# Substitutions in a nanobody designed against a YlxR domain protein

The target is a YlxR domain-containing protein from Bacillota, possibly one domain of it: MENKSGQGKEKRIPERQCLGCNRHRPKREMLRVVRGPDGSISLDFTGKKSGRGAYVCPERKCLQKARKSRRIENNLGCSIPEQVYDEMESELQAYEDRGTGNERAE

The starting binder is a nanobody: EVQLVESGGGLVQPGGSLRLSCTASGMISRILLMGWYRQAPGNQRELAATIFFTGRIDYADSVKGRFTISRDKNTVYLQMNSLKPEDTAVYYCHLVRLIGSGKSKDYWGQGTQVTVSS

This is the structural model for those sequences.
């Protein structure tokens, strides 16, 4: 029987290591870089994208460090073009700029 | 200094509804997520719902479909429908903010009691 986290008896908090700063953090506090079924690489802001994921803290600094070290590529088993990295950094910056505004939950 | 003020707990019959709210006061920037944890007597604190700054929402399986989390600026809400006796717990507001260089800081409310009488 597999124990899912959050049930209040066995201590299990799913953590992941940030590929930028190497700190361990609960998975739900991290940002996922996803390799989709078509091989495309993107940030998964909603948690709903299918594919293999690598994790970074949701800060541009951590994404930049993971970019420099190529640890995202090593983890996902693929190359990531510089333009894709540029786009991911821009998307993260845009969320930071909106982080104090209204927010919708569906 | 960040303080979390919860409200909306109480006593309700099975099948009933409650709406919890939590407002963060103080100078708050870079909120990473807000959410609700709960702790029944004799149990460890467990996640009920969280909402990430991107809008990503995670629910515990036990509340999915019955609870709805939402956030408006520094206030997070938990709409709790179809309440069951097993939902009886102290509900804690939770806030995580980024403080830079991959570091974060957690804040917790004092808790609000929800009791669902059978």
């Amino acid at each position: 029987m597999e124990n899912k986290s959050g049930q209040g008896k066995e201590k299990r908090i799913p953590e992941r290591q940030c590929l930028g700063c190497n700190r361990h953090r609960p998975k739900r506090e991290m940002l996922r870089v996803v390799r989709g079924p078509d091989g495309s690489i993107s940030l998964d802001f909603t948690g709903k994208k299918s594919g293999r994921g690598a994790y970074v803290c949701p800060e541009r600094k951590c994404l930049q460090k993971a970019r420099k070290s190529r640890r995202i590529e090593n983890n996902l088993g693929c190359s990531i073009p510089e333009q894709v990295y540029d786009e991911m950094e821009s998307e993260l910056q845009a969320y930071e700029d909106r982080g104090t505004g209204n927010e919708r939950a569906e | 200094e960040v303080q979390l003020v919860e409200s909306g707990g109480g006593l309700v019959q099975p099948g009933g509804s409650l709406r919890l709210s939590c407002t963060a006061s103080g100078m708050i920037s870079r909120i990473l997520l807000m959410g609700w944890y709960r702790q029944a007597p004799g149990n460890q604190r467990e996640l009920a719902a969280t909402i990430f700054f991107t809008g990503r929402i995670d629910y515990a399986d036990s509340v999915k479909g019955r609870f709805t989390i939402s956030r408006d600026k520094n206030t997070v809400y938990l709409q709790m429908n179809s309440l069951k006796p097993e939902d009886t717990a102290v509900y804690y507001c939770h806030l995580v903010r980024l403080i830079g260089s991959g570091k974060s800081k957690d804040y917790w409310g004092q808790g609000t009691q929800v009791t669902v009488s059978s």

Residues are numbered sequentially along each chain, without an antibody numbering scheme. All structures and binding effects here are computed, and none is measured.

The site mixes charged and nonpolar surfaces. The binder's CDR1 loop meets target Glu29, Pro58 and Glu59, while CDR2 reaches target Arg28, Phe45 and Tyr95. CDR3 lies along target Arg23, Arg25 and Glu59. Each design modifies the best design so far and is compared with it.

## Leucine 33 to asparagine, isoleucine 51 to phenylalanine, serine 104 to arginine

Binder Leu33 packs against target Glu29, Ile51 has no stable contact, and Ser104 hydrogen-bonds to target Arg25. Substituting all three is expected to reduce affinity, and no reliable pose emerges. The new arginine might repel target Arg25, but its effect cannot be separated from the others.

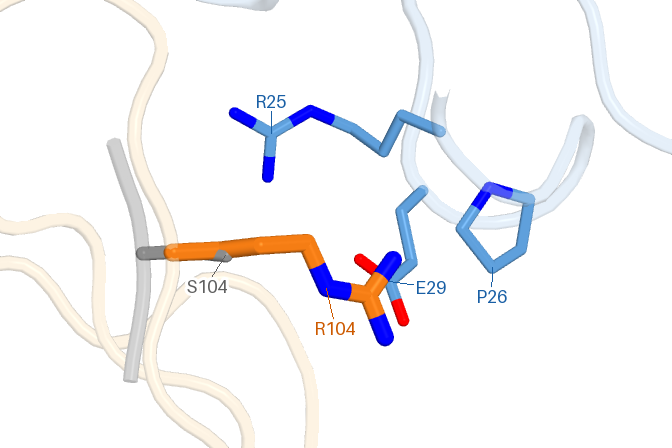
Binder serine 104 to arginine, overlaid on the earlier pose near target Arg25, Pro26 and Glu29, with the old side chain gray, the new one orange and target residues blue. These views use one predicted model apiece and draw its polar contacts as dashes; the description keeps to bonds found in a majority of the models.

## Glycine 102 to serine

Binder Gly102 hydrogen-bonds through its backbone to target Arg25 and Glu59. With serine here, predicted affinity decreases and the binder's placement becomes uncertain. Glycine fits tight spaces and unusual backbone angles, so even a small side chain may disturb those bonds.

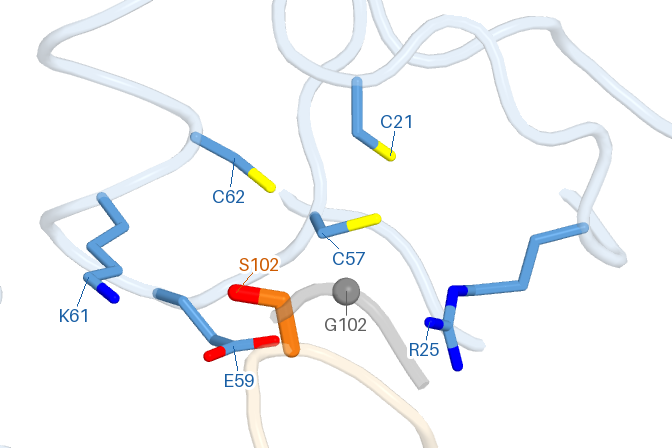
Binder glycine 102 to serine, overlaid on the earlier pose near target Arg25, Cys57 and Glu59.

## Isoleucine 51 to asparagine, aspartate 58 to tyrosine, glycine 102 to serine

Binder Ile51 makes no lasting contact, Asp58 grazes target Arg28, and Gly102 supplies the backbone bonds just described. Predicted affinity again decreases, with no dependable pose. Serine 102 could account for this alone.

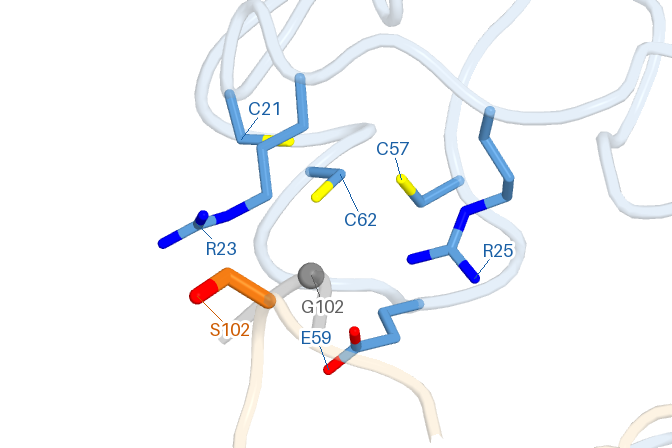
Binder glycine 102 to serine, overlaid on the earlier pose near target Arg23, Arg25 and Glu59.

## Leucine 33 to phenylalanine

Binder Leu33 rests on target Glu29. Phenylalanine is expected to reduce affinity and leaves the complex poorly defined. A rigid ring may be too bulky for this space.

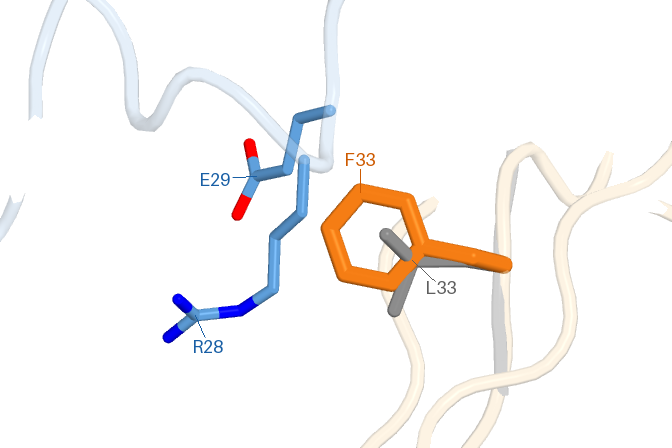
Binder leucine 33 to phenylalanine, overlaid on the earlier pose beside target Arg28 and Glu29.

## Phenylalanine 52 to valine, glycine 55 to alanine, glycine 102 to aspartate

Binder Phe52 packs against target Glu29 and Pro58, Gly55 has no stable contact, and Gly102 bonds to target Arg25 and Glu59. Predicted affinity falls, and no convincing pose remains. Aspartate 102 may crowd the loop and repel target Glu59, though the other substitutions could contribute.

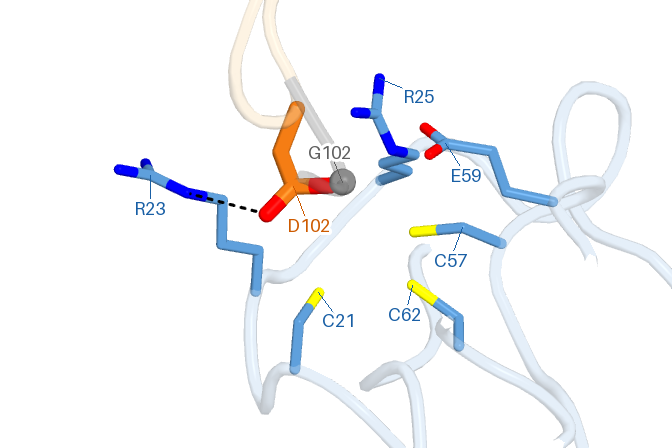
Binder glycine 102 to aspartate near target Arg23, Arg25 and Glu59.

## Glycines 55 and 100 to tyrosine

Binder Gly55 forms no steady contact, and Gly100 only brushes target Glu59. The two tyrosines are expected to reduce affinity, and the pose is unresolved. Either glycine might matter for loop shape, so the starting design remains the best design so far.

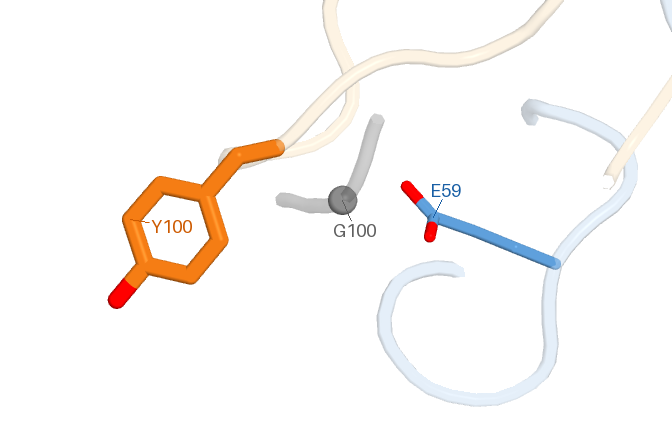
Binder glycine 100 to tyrosine beside target Glu59.

## Leucine 33 to valine, arginine 56 to isoleucine, serine 104 to threonine

Binder Leu33 touches target Glu29, and Ser104 hydrogen-bonds to target Arg25. Binder Arg56 bonds to the backbone of target Arg28 and Met30 and packs against Thr46 and Gly47. Predicted affinity increases greatly, and all three substitutions are carried forward.

The pose shifts, with binder Val33, Ile56 and Thr104 resting on target Glu29, Arg28 and Arg25, respectively. Binder Phe52 gains target Arg28, and Phe53 gains target Glu29 and Met30. Binder Thr54 loses its bond to target Phe45 and its contact with Tyr95. Compact side chains may let CDR2 settle better, and removing a positive charge near target Arg28 may help, but no single substitution can be credited.

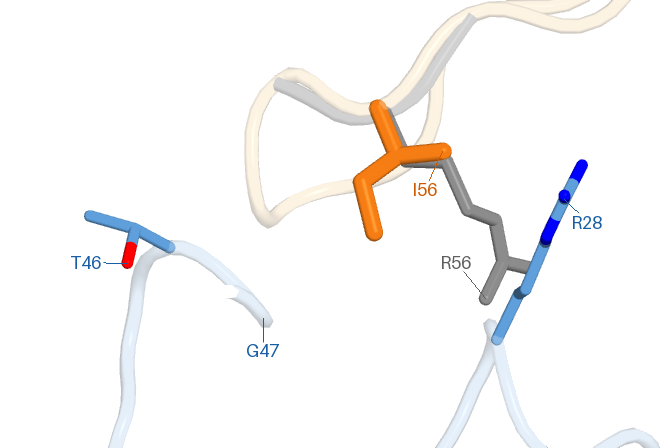
Binder arginine 56 to isoleucine near target Arg28, Thr46 and Gly47, with the old binder overlaid on the new pose.

## Phenylalanine 52 to leucine

Binder Phe52 now lies against target Arg28 and Glu29. Leucine is expected to reduce affinity sharply, and no trustworthy pose is found. A flat ring can lie along an arginine side chain, and leucine may lose that fit without offering another interaction.

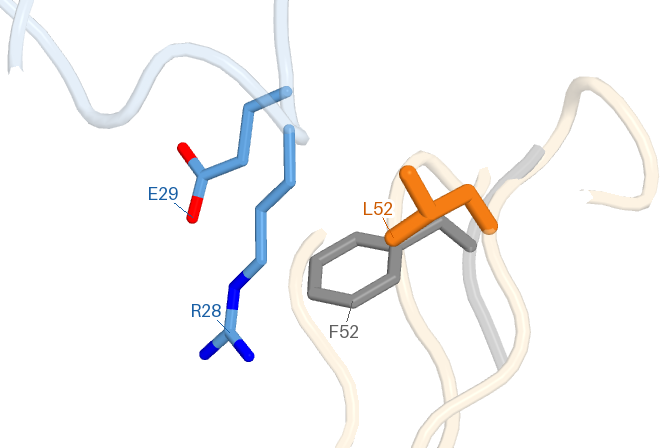
Binder phenylalanine 52 to leucine beside target Arg28 and Glu29.

## Threonine 54 to leucine

Binder Thr54 packs against target Phe45 and Thr46. Predicted affinity increases with leucine, which joins the best design so far. In a shifted pose, Leu54 rests on target Phe45. Threonine has already lost its backbone bond there, so a larger nonpolar side chain probably makes better use of the aromatic surface.

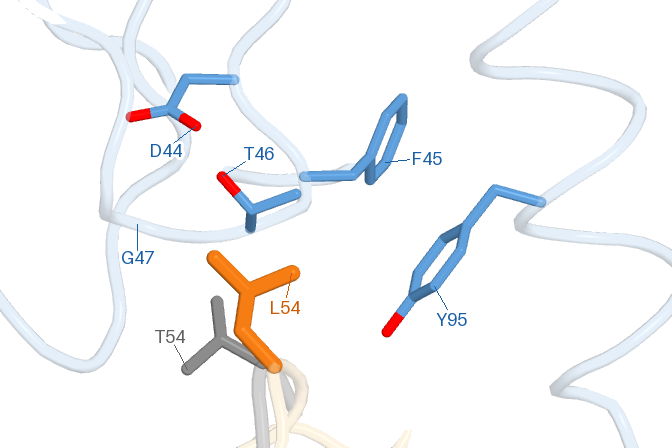
Binder threonine 54 to leucine near target Phe45, Thr46 and Tyr95.

## Glycine 100 to leucine, threonine 104 to proline

Binder Gly100 and Thr104 lightly touch target Glu59 and Arg25, respectively. A large decrease in predicted affinity follows, with no reliable placement. Both substitutions restrict the backbone and could distort the CDR3 stretch that bonds to the target.

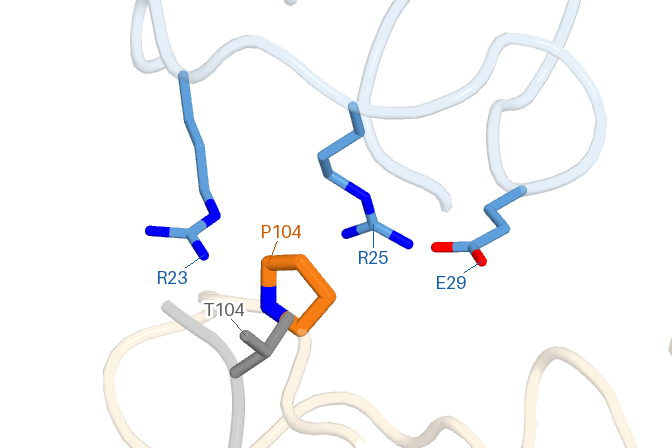
Binder threonine 104 to proline near target Arg23, Arg25 and Glu29.

## Leucine 54 to asparagine, serine 101 to aspartate

Binder Leu54 covers target Phe45, while the backbone of binder Ser101 bonds to target Arg23 and Glu59. Predicted affinity is essentially unchanged, and the pair is not kept.

The pose moves, and binder Asn54 only skims target Arg28, Phe45 and Tyr95. Binder Asp101 keeps the backbone bonds and adds a salt bridge to target Lys65, while binder Gly100 gains a backbone bond to target Glu59. These gains may offset the lost packing.

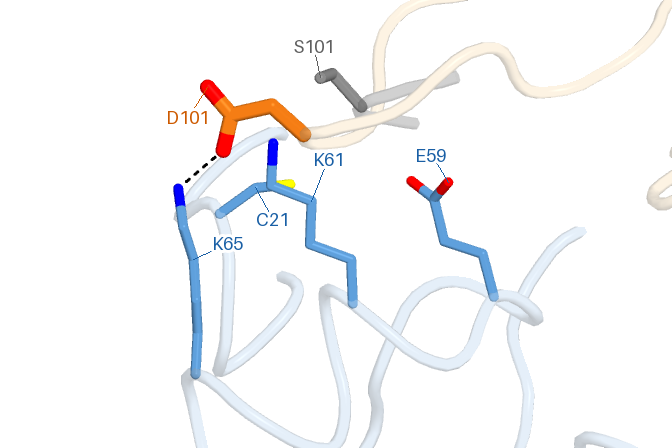
Binder serine 101 to aspartate near target Glu59, Lys61 and Lys65.

## Isoleucine 28 to alanine, leucine 32 to tryptophan, leucine 54 to alanine

Binder Ile28 grazes target Gly99, Thr100 and Gly101. Binder Leu32 packs against target Glu29 and Pro58, and Leu54 against target Phe45. These substitutions are expected to reduce affinity greatly, and they leave the pose uncertain. Tryptophan may overfill its space, while alanine 54 may leave target Phe45 uncovered.

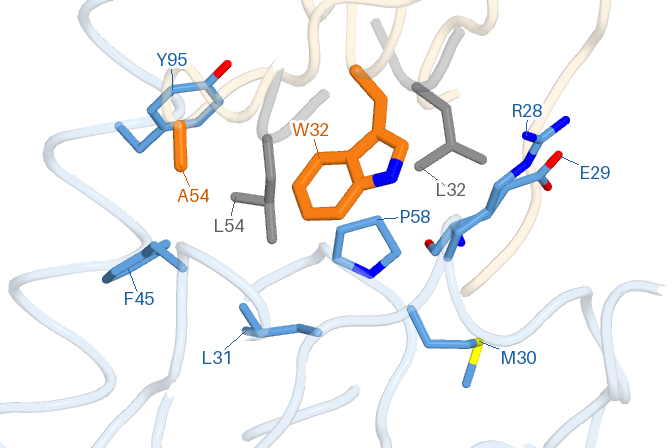
Binder leucine 32 to tryptophan and leucine 54 to alanine near target Glu29, Phe45 and Pro58.

## Leucine 32 to tyrosine, aspartate 58 to tryptophan

Binder Leu32 sits against target Glu29 and Pro58, and Asp58 has marginal contact with target Arg28. Predicted affinity drops steeply, without a well-defined complex. Crowding at position 32 is again plausible, although the tryptophan may share responsibility.

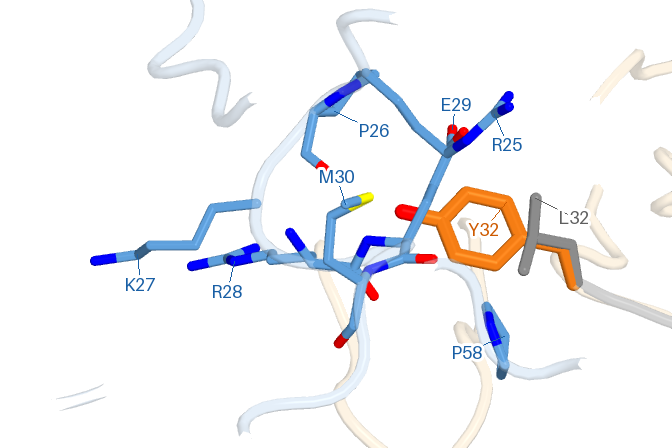
Binder leucine 32 to tyrosine, overlaid on the earlier pose near target Arg28, Glu29 and Pro58.

## Lysine 103 to leucine

Binder Lys103 packs against target Arg23, bringing like charges close. Leucine leaves predicted affinity about the same and is not adopted. It preserves the packing and removes the charge, suggesting that the repulsion costs little, perhaps because water screens it.

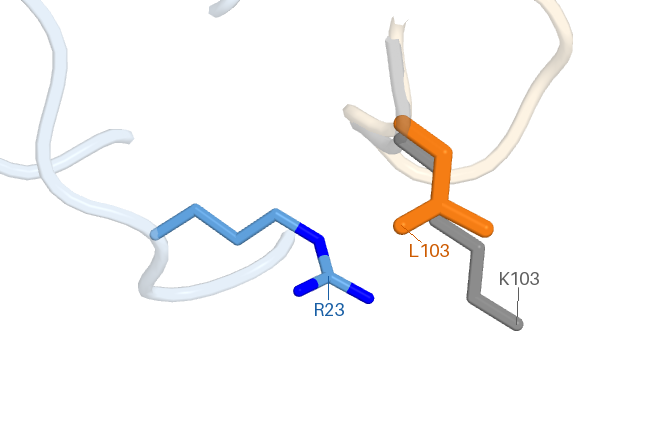
Binder lysine 103 to leucine beside target Arg23.

## Leucine 98 to phenylalanine

Binder Leu98 contacts target Cys57, Pro58 and Glu59. Phenylalanine is expected to reduce affinity, so leucine stays.

The ring keeps those contacts and adds target Arg25, while binder Ile31 and Gly100 gain backbone bonds to target Tyr95 and Glu59, respectively. However, binder Leu32 loses target Pro58, Val33 loses target Glu29, and Phe53 loses its backbone bond to target Tyr95. The extra bulk seems to unseat neighboring contacts.

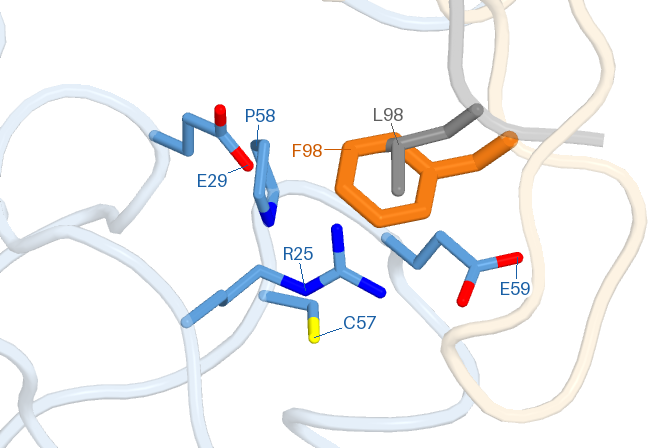
Binder leucine 98 to phenylalanine near target Arg25, Cys57, Pro58 and Glu59.

## Isoleucine 28 to leucine, leucine 32 to glutamine, isoleucine 57 to valine

Binder Ile28 brushes target residues 99 to 101, Ile57 brushes target Arg28, and Leu32 rests on target Glu29 and Pro58. Predicted affinity decreases substantially, and no credible pose appears. Two substitutions are conservative, making polar glutamine against the proline ring the likeliest, though unproven, cause.

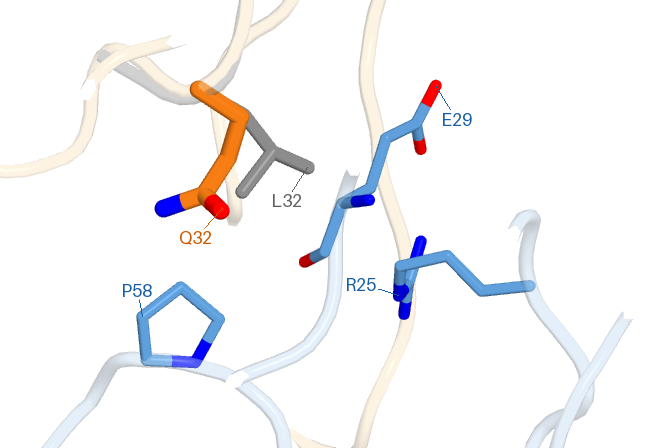
Binder leucine 32 to glutamine, overlaid on the earlier pose near target Arg25, Glu29 and Pro58.

## Phenylalanine 53 to leucine, isoleucine 56 to valine

Binder Phe53 packs against target Glu29, Met30, Leu31, Pro58 and Tyr95, and its backbone bonds to that tyrosine. Binder Ile56 touches target Arg28. Shrinking both is expected to reduce affinity severely, and the placement becomes unreliable. Leucine probably cannot fill the ring's broad niche, though valine may also contribute.

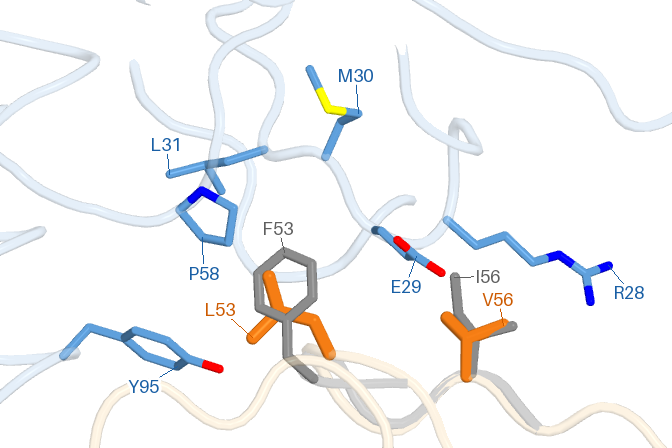
Binder phenylalanine 53 to leucine and isoleucine 56 to valine near target Arg28, Met30, Pro58 and Tyr95.

## Phenylalanine 52 to asparagine, serine 101 to glycine

Binder Phe52 lies on target Arg28 and Glu29, and Ser101 makes backbone bonds to target Arg23 and Glu59. Together these substitutions are expected to enhance affinity, and both are kept.

In a shifted pose, binder Asn52 packs against target Arg28 and hydrogen-bonds to its backbone, which a leucine or valine side chain cannot do. Binder Gly101 retains its backbone bonds, and Thr104 gains a hydrogen bond to target Arg25. Binder Val33 moves from target Glu29 to Arg28, Ile56 leaves target Arg28, and Leu98 loses target Cys57. The asparagine's bond may compensate for the ring, and glycine may relax CDR3, but neither effect is isolated.

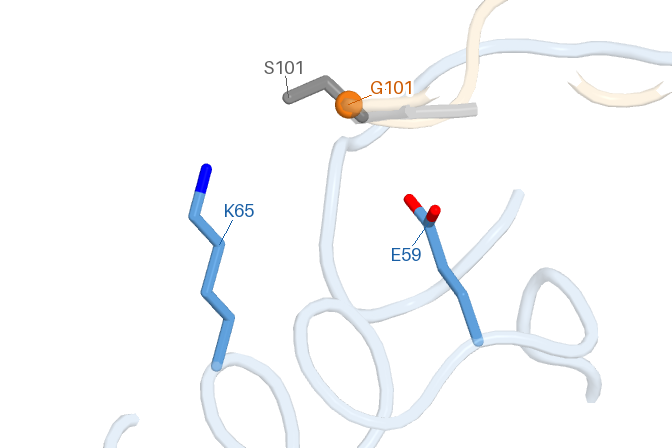
Binder serine 101 to glycine near target Glu59 and Lys65.

## The resulting design

The best design overall carries Val33, Asn52, Leu54, Ile56, Gly101 and Thr104: EVQLVESGGGLVQPGGSLRLSCTASGMISRILVMGWYRQAPGNQRELAATINFLGIIDYADSVKGRFTISRDKNTVYLQMNSLKPEDTAVYYCHLVRLIGGGKTKDYWGQGTQVTVSS

Its interface is modelled with confidence, and its predicted affinity is far above that of the starting design.

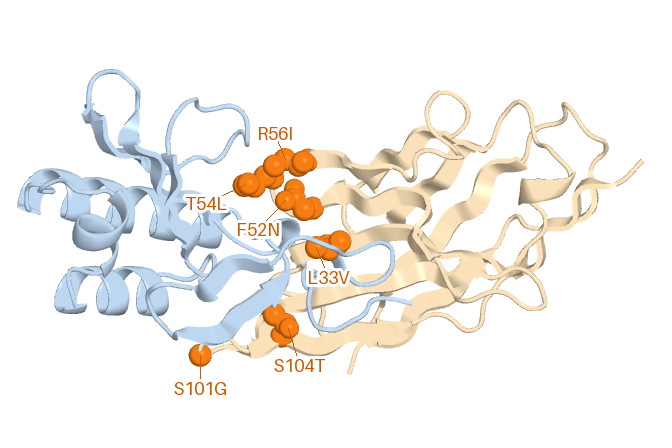
The whole final complex, with the target pale blue, the binder pale orange and the side chains that differ from the start as orange spheres.

## What this target wants from a binder

The predictions favor close nonpolar packing around target Pro58, using binder Phe53 and the medium-sized Leu32 and Leu98. They also favor binder Leu54 on target Phe45 and, as part of a group of substitutions, compact Val33 and Ile56. Beside target Arg28, binder position 52 appears to suit a flat ring or a hydrogen-bonding asparagine, but not leucine.

Target Arg23, Arg25 and Glu59 are met by the backbone of binder residues 101 and 102, with glycine preferred at 102. Binder Thr104 adds a hydrogen bond to target Arg25, and binder Arg30 forms a salt bridge with target Glu59. Binder position 103 tolerates lysine or leucine.

The predictions argue against aromatic rings at binder positions 33 and 98 and against a side chain at 102. Less certainly, because other substitutions accompany them, they discourage replacing Leu32, shrinking Phe53, enlarging Gly100 or placing proline at 104.